Biochemist: The target is the C-terminal domain-containing protein of the bacterial fibrinogen-binding adhesin SdrG, possibly just one domain of it.

Its sequence is: INNEDLSRNMTVYVNQPKNKYTKETLVTNLTGYKFNPDAKNFKIYEVTNQNQFVDSFTPDTSKLTDVTDKFKITYSNDNKTATVDLLNGQTSSNKQYIIQQVAYP

The starting minibinder, 87 residues long, is: MRLFRREADEGVGSVELEEEEDGDRRIYQVHFEELRRDEDGDNRLHSFVAPSRRDLREALEAHLRRNEDRYRDEVVELVREVIDFLR

Co-folded model of the target and the binder:
Amino acid sequence: INNEDLSRNMTVYVNQPKNKYTKETLVTNLTGYKFNPDAKNFKIYEVTNQNQFVDSFTPDTSKLTDVTDKFKITYSNDNKTATVDLLNGQTSSNKQYIIQQVAYP
Amino acid sequence: MRLFRREADEGVGSVELEEEEDGDRRIYQVHFEELRRDEDGDNRLHSFVAPSRRDLREALEAHLRRNEDRYRDEVVELVREVIDFLR
């Protein structure tokens, strides 16, 4: 149990090798948890310096640019699946992200 | 904490298992990724989250039963390796 809403945080590191990609979709599947569509389940931070990928499960995001508003997040009807198109309408990208996800019991 | 990670040859995919502990509670997460390096690169990143190793293993097994023909053989093998690791 963590804090008053019993939520769980999960971190995903995207494109650590800094490769070019023409499509990138994150699909998150929850068992025993669900997303709350009325809450901020996702924070997406752009990484602009390779040193910002730390070997840590709780990276310091205070100096990263929050780009969450640039992405559309789609939830399944049962709120157990979320989909994010990380290309965000671009033809290609080499951008890197740190994504924080929140799940609720 | 990262409990398991494997990459397929030629970078066509990867799988990673993480555990987070908070008091008596644990959360388990598998990330797996299918990479395409051809002209129509279509990277698919899947995250599976569950409160136990058993629940996670069962979710991954169910996913493969429904969807394994939609992935490269190399990616399916990576997912099976982490399933075996989860017991």
């Amino acid at each position: 149990i963590n804090n008053e809403d019993l939520s769980r945080n999960m971190t995903v590191y995207v494109n650590q090798p800094k490769n070019k990609y023409t499509k990138e979709t994150l699909v998150t599947n929850l068992t025993g948890y669900k997303f709350n569509p009325d809450a901020k389940n996702f924070k997406i931070y752009e990484v602009t310096n390779q040193n910002q990928f730390v070997d840590s499960f709780t990276p310091d995001t205070s100096k990263l640019t929050d780009v969450t508003d640039k992405f559309k997040i789609t939830y399944s009807n049962d709120n157990k699946t979320a989909t994010v198109d990380l290309l965000n309408g671009q033809t290609s990208s080499n951008k890197q992200y740190i994504i924080q996800q929140v799940a609720y019991p | 904490m990262r409990l398991f990670r494997r990459e397929a040859d030629e970078g066509v995919g990867s799988v990673e298992l993480e555990e987070e502990e908070d008091g008596d509670r644990r959360i388990y997460q598998v990330h797996f990724e299918e990479l395409r390096r051809d002209e129509d690169g279509d990277n698919r990143l899947h995250s599976f989250v569950a409160p136990s190793r058993r629940d996670l293993r069962e979710a991954l097994e169910a996913h493969l039963r429904r969807n394994e023909d939609r992935y490269r053989d190399e990616v399916v093998e990576l997912v099976r390796e982490v399933i075996d690791f989860l017991r």

Where does it sit?

Structural biologist: Its fourth strand pairs, backbone to backbone, with the target strand running from Lys23 to Thr31, while its third strand lies against target Arg8, Met10 and Val12. All structures and outcomes here are computed predictions, untested by experiment.

Biochemist: Is Arg2Phe/Val49His in the binder bad news for binding?

Structural biologist: Yes, predicted binding suffers. On the first strand, Phe2 reaches target Asp55, where arginine has no steady partner. His49 keeps valine's backbone bonds and its contacts with target Met10 and Leu30. A polar ring may suit that greasy patch poorly, but either mutation could be responsible.

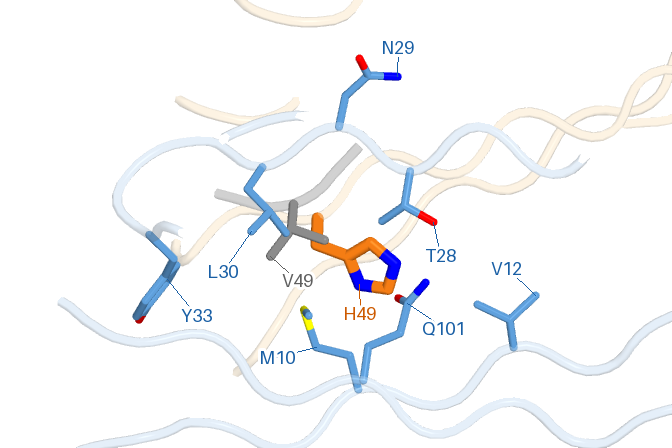
Val49His, with the old side chain gray, the new one orange, and target residues including Met10 and Leu30 blue. Here and below, any dashes link polar atoms that lie close in one sampled model; the description keeps to bonds found in a majority of the models.

Biochemist: Weaker or stronger with Arg2Glu?

Structural biologist: Neither, in the prediction. Glu2 sits near the like charge of target Asp55, yet at little apparent cost, perhaps because arginine has no steady contact to lose here.

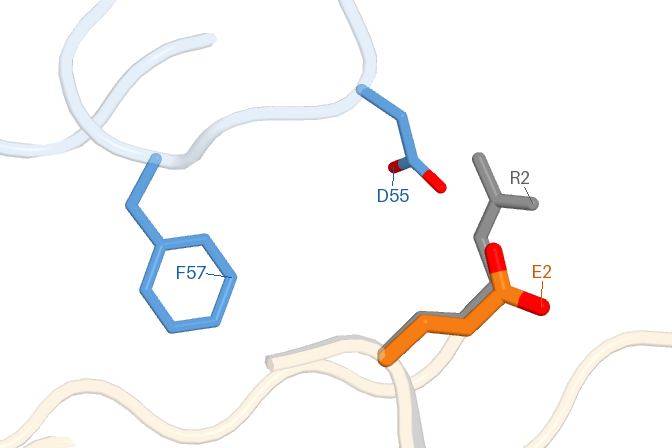
Arg2Glu beside target Asp55 and Phe57.

Biochemist: Does the Phe48Arg variant gain or lose affinity?

Structural biologist: It loses a great deal of predicted affinity. Phe48, on the pairing strand, rests against target Asn29; with arginine, the binder cannot be placed reliably. The ring may help seat that strand.

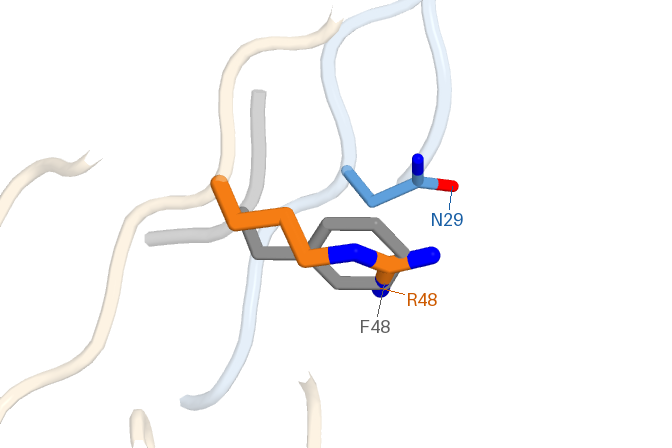
Phe48Arg beside target Asn29.

Biochemist: Is Ile27Leu/Gly41Pro bad news?

Structural biologist: No, good news: predicted binding rises, making this the current lead. On the third strand, Leu27 keeps target Arg8 and Tyr33 but leaves Met10. In the loop, Pro41 pairs its backbone with target Thr22 instead of Lys23, and binder Asn43 gains contact with target Tyr21. Proline may steady the approach to the pairing strand, though neither mutation is tried alone.

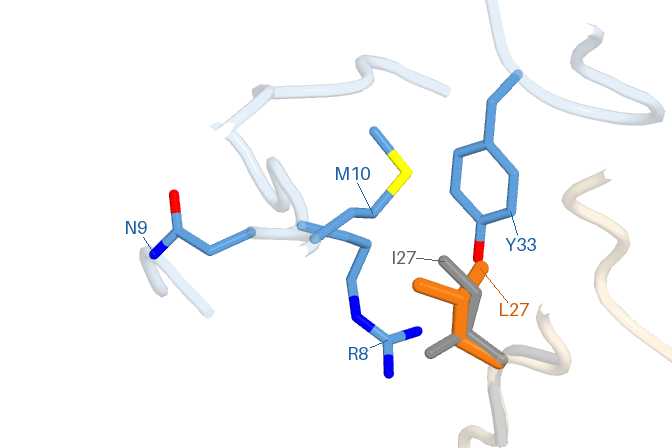
Ile27Leu among target Arg8, Met10 and Tyr33.

Biochemist: Weaker or stronger with Glu20Pro/Ala59Ser?

Structural biologist: Weaker than the current lead, as modelled. Position 20 loses its faint contact with target Ile1, Arg8 and Asn9, while helix position 59 grazes target Thr31 either way. Proline lacks a backbone NH and may disturb the second strand, but serine could contribute too.

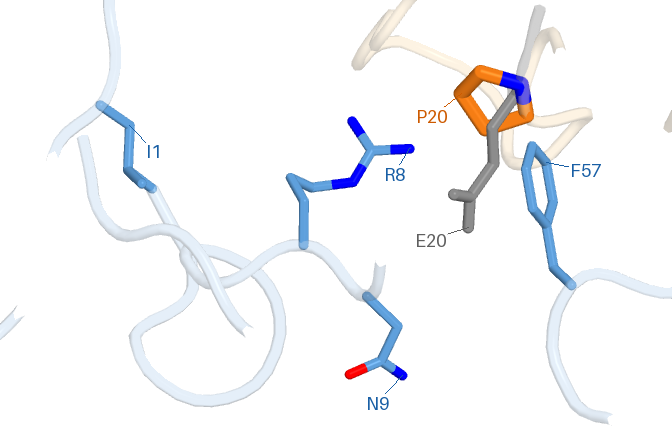
Glu20Pro near target Ile1, Arg8 and Asn9.

Biochemist: Does Asp22Ile/Pro41Gln gain or lose affinity?

Structural biologist: It loses predicted affinity. Binder position 22, on the second strand, shifts from target Ile1 to Arg8. Gln41 adds a backbone bond to target Lys23, but binder Asn43 leaves target Tyr21. Lost loop rigidity is one possible cause, the lost charge another.

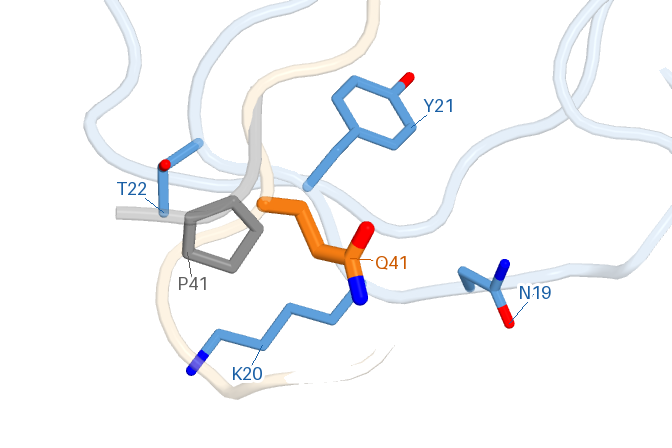
Pro41Gln near target Lys20, Tyr21 and Thr22.

Biochemist: Does Gln29Phe hurt binding?

Structural biologist: Yes, it is expected to. On the third strand, glutamine only brushes target Met10, Thr11, Val12 and Gln101. The ring settles against Met10, and binder Asp22 gains a salt bridge to target Arg8, but contacts with target Phe57 and Tyr21 go. The bulk may shift the binder.

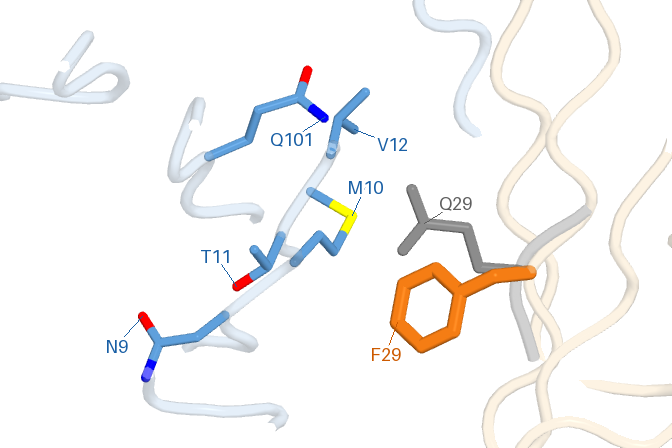
Gln29Phe among target Met10, Thr11, Val12 and Gln101.

Biochemist: Weaker or stronger with Pro41Ala/Phe48Ser?

Structural biologist: Far weaker, by prediction. Ala41 loses proline's backbone bonds to target Thr22, Ser48 scarcely reaches target Asn29, and binder Asn43 unpairs from target Thr25. Together the mutations seem to loosen both ends of the pairing strand.

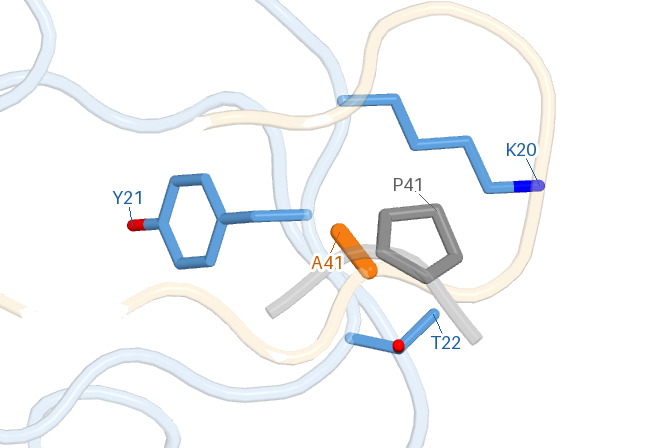
Pro41Ala near target Lys20, Tyr21 and Thr22.

Biochemist: Does Leu35Tyr gain or lose affinity?

Structural biologist: It gains predicted affinity and becomes the current lead. This third-strand position moves from target Tyr21 to Pro17, and aromatic rings often stack well on proline. Binder Arg2 now meets target Asp55, and binder Gln29 hydrogen-bonds to target Thr11 and Gln101. These gains apparently outweigh lost backbone bonds to target Thr25.

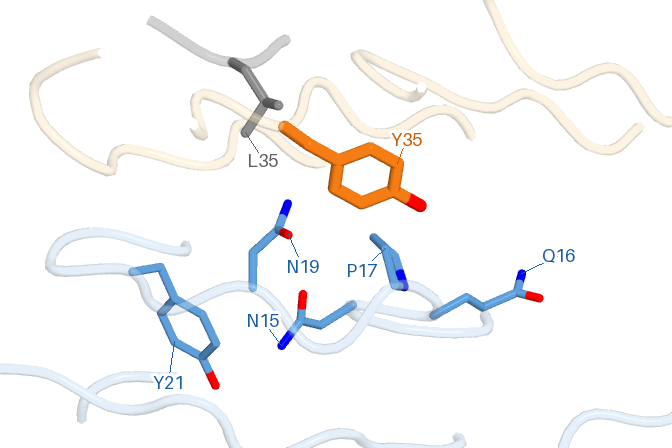
Leu35Tyr near target Pro17, Asn19 and Tyr21.

Biochemist: Is Arg44Gln/Leu45Lys bad news?

Structural biologist: No, the prediction is neutral, so the current lead stays. On the pairing strand, position 44 goes from no steady contact to grazing target Thr25. Lys45 keeps leucine's contacts with target Val12 and Leu26, loses Val14 and bonds to the Tyr13 backbone. Its long hydrocarbon stem may stand in for leucine.

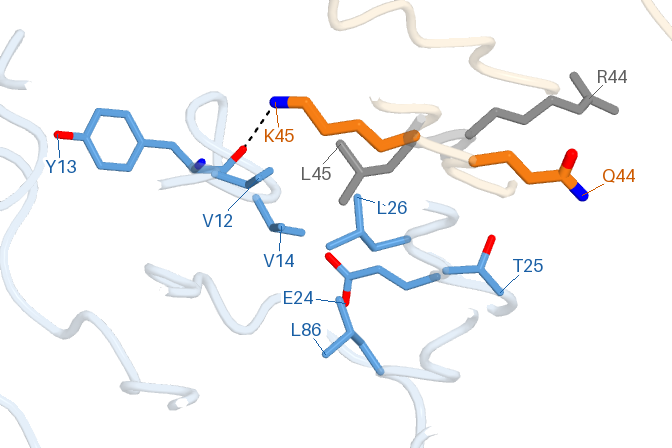
Arg44Gln/Leu45Lys near target Val12, Tyr13, Thr25 and Leu26.

Biochemist: Weaker or stronger with Arg2Gln?

Structural biologist: Weaker, as computed. In the current lead, Arg2 forms a salt bridge with target Asp55 and bonds to the target Val54 backbone. Glutamine offers only a hydrogen bond to Asp55. Unlike in the starting design, arginine now seems to have something to lose.

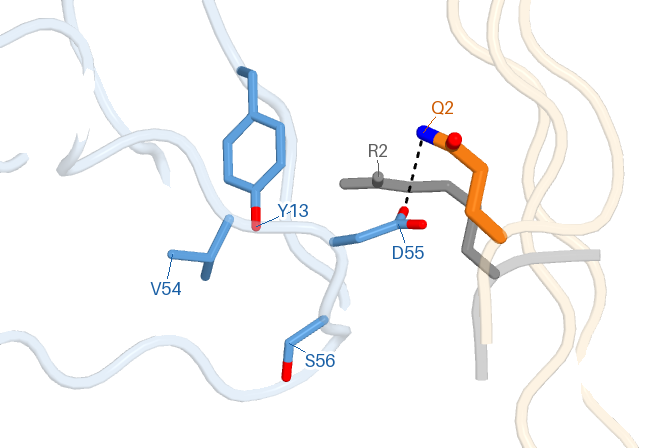
Arg2Gln beside target Val54 and Asp55.

Biochemist: Does Asp42Glu gain or lose affinity?

Structural biologist: It gains in the prediction and becomes the current lead. At the start of the pairing strand, aspartate already touches target Lys23; glutamate, one carbon longer, adds a salt bridge, probably through better reach. Backbone bonds from binder Asn43 and Leu45 to target Thr25 also return.

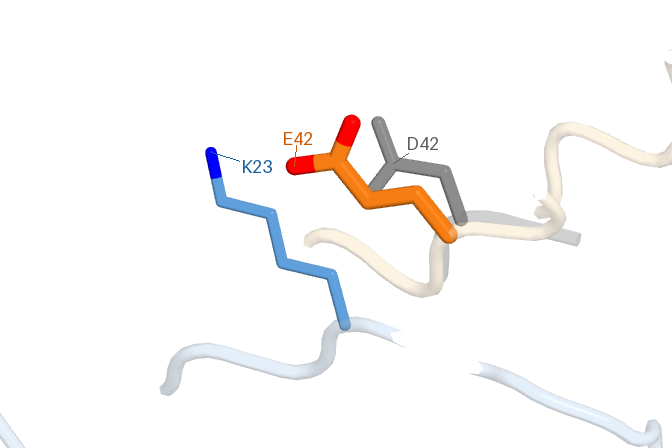
Asp42Glu beside target Lys23.

Biochemist: Is Asp40Glu bad news?

Structural biologist: Yes, modelled binding suffers. Either loop residue only skims target Thr22, so local contacts explain little, although binder Ser47 loses a hydrogen bond to target Asn29.

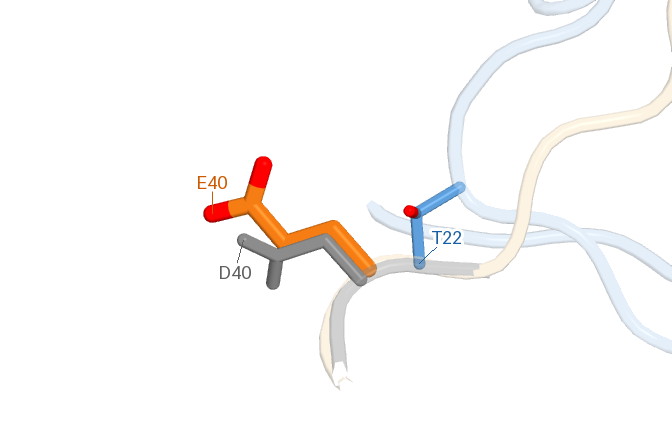
Asp40Glu beside target Thr22.

Biochemist: Weaker or stronger with Tyr35Ser/Ala50Gln?

Structural biologist: Much weaker, by prediction. Ser35 trades tyrosine's contact, now with target Asn19, for a hydrogen bond to Tyr21. On the pairing strand, Gln50 bonds to target Thr31, which alanine hardly reaches. However, binder Gln29, His31 and Leu45 lose contacts with target Thr11, Val12 and Glu24, respectively. The new bonds apparently cannot compensate, and neither mutation can be blamed alone.

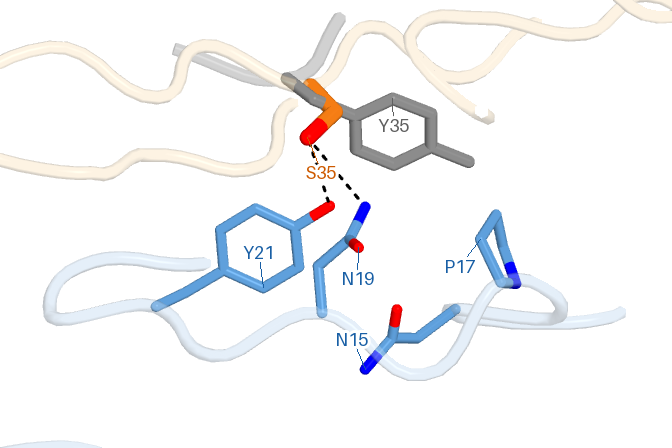
Tyr35Ser near target Asn19 and Tyr21.

Biochemist: Does Phe48Leu gain or lose affinity?

Structural biologist: It loses predicted affinity. Leucine makes only glancing contact with target Asn29, and binder Glu42 loses its salt bridge. As with arginine and serine, the missing flat ring may be the problem; being hydrophobic seems insufficient.

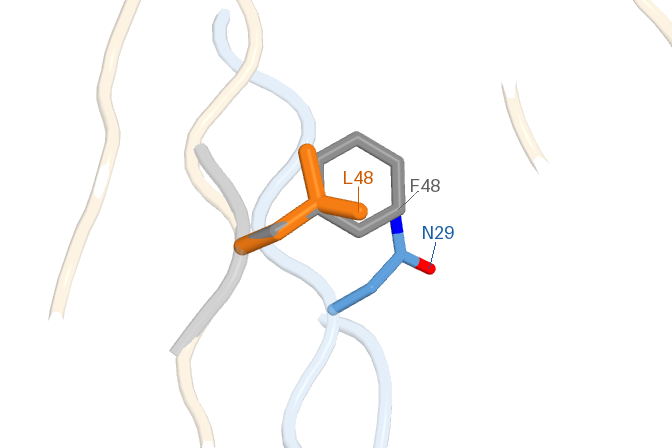
Phe48Leu beside target Asn29.

Biochemist: Is Asp40Leu bad news?

Structural biologist: Yes, predicted binding suffers badly. Contact with target Thr22 stays marginal, but binder Tyr35 leaves target Asn19, and target Lys23 loses both its backbone bond to binder Pro41 and its salt bridge to Glu42. Since glutamate also falls short, the shorter aspartate may help shape this loop.

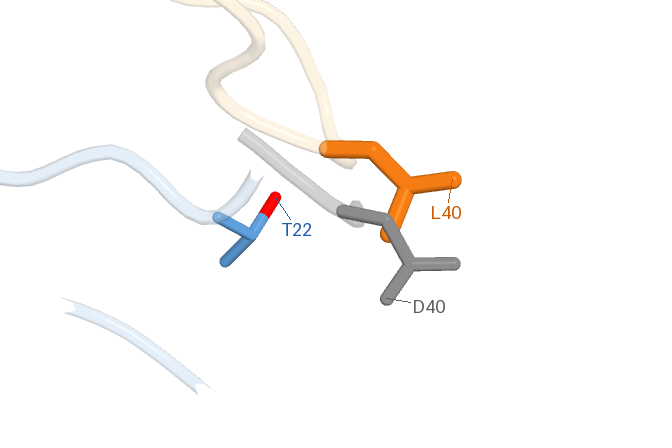
Asp40Leu beside target Thr22.

Biochemist: Which design comes out best overall?

Structural biologist: The one carrying Ile27Leu/Leu35Tyr/Gly41Pro/Asp42Glu, which is predicted to bind far better than the start, with a confidently modelled interface.

Its sequence is: MRLFRREADEGVGSVELEEEEDGDRRLYQVHFEEYRRDEDPENRLHSFVAPSRRDLREALEAHLRRNEDRYRDEVVELVREVIDFLR

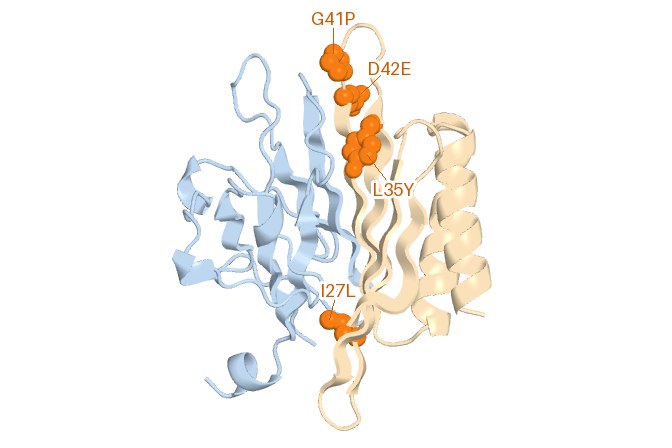
The final complex, with the target pale blue, the binder pale orange and the side chains that differ from the start as orange spheres.

Biochemist: What does this target want from a binder?

Structural biologist: The predictions favor backbone pairing from binder positions 41 to 49 along target Thr22 to Thr31. Along that stretch, they favor glutamate at 42 for target Lys23, phenylalanine at 48 against target Asn29, and probably valine at 49 beside target Met10 and Leu30. Position 45 appears to accept leucine or lysine.

Around it, they favor tyrosine at 35 against the target's Pro17 to Asn19 loop, arginine at 2 once it reaches target Asp55, and binder Pro41 together with Leu27. They argue against replacing binder Asp40 despite its scant contact, removing the ring at 48, putting a bulky ring at 29 and, less certainly, placing proline in the second strand.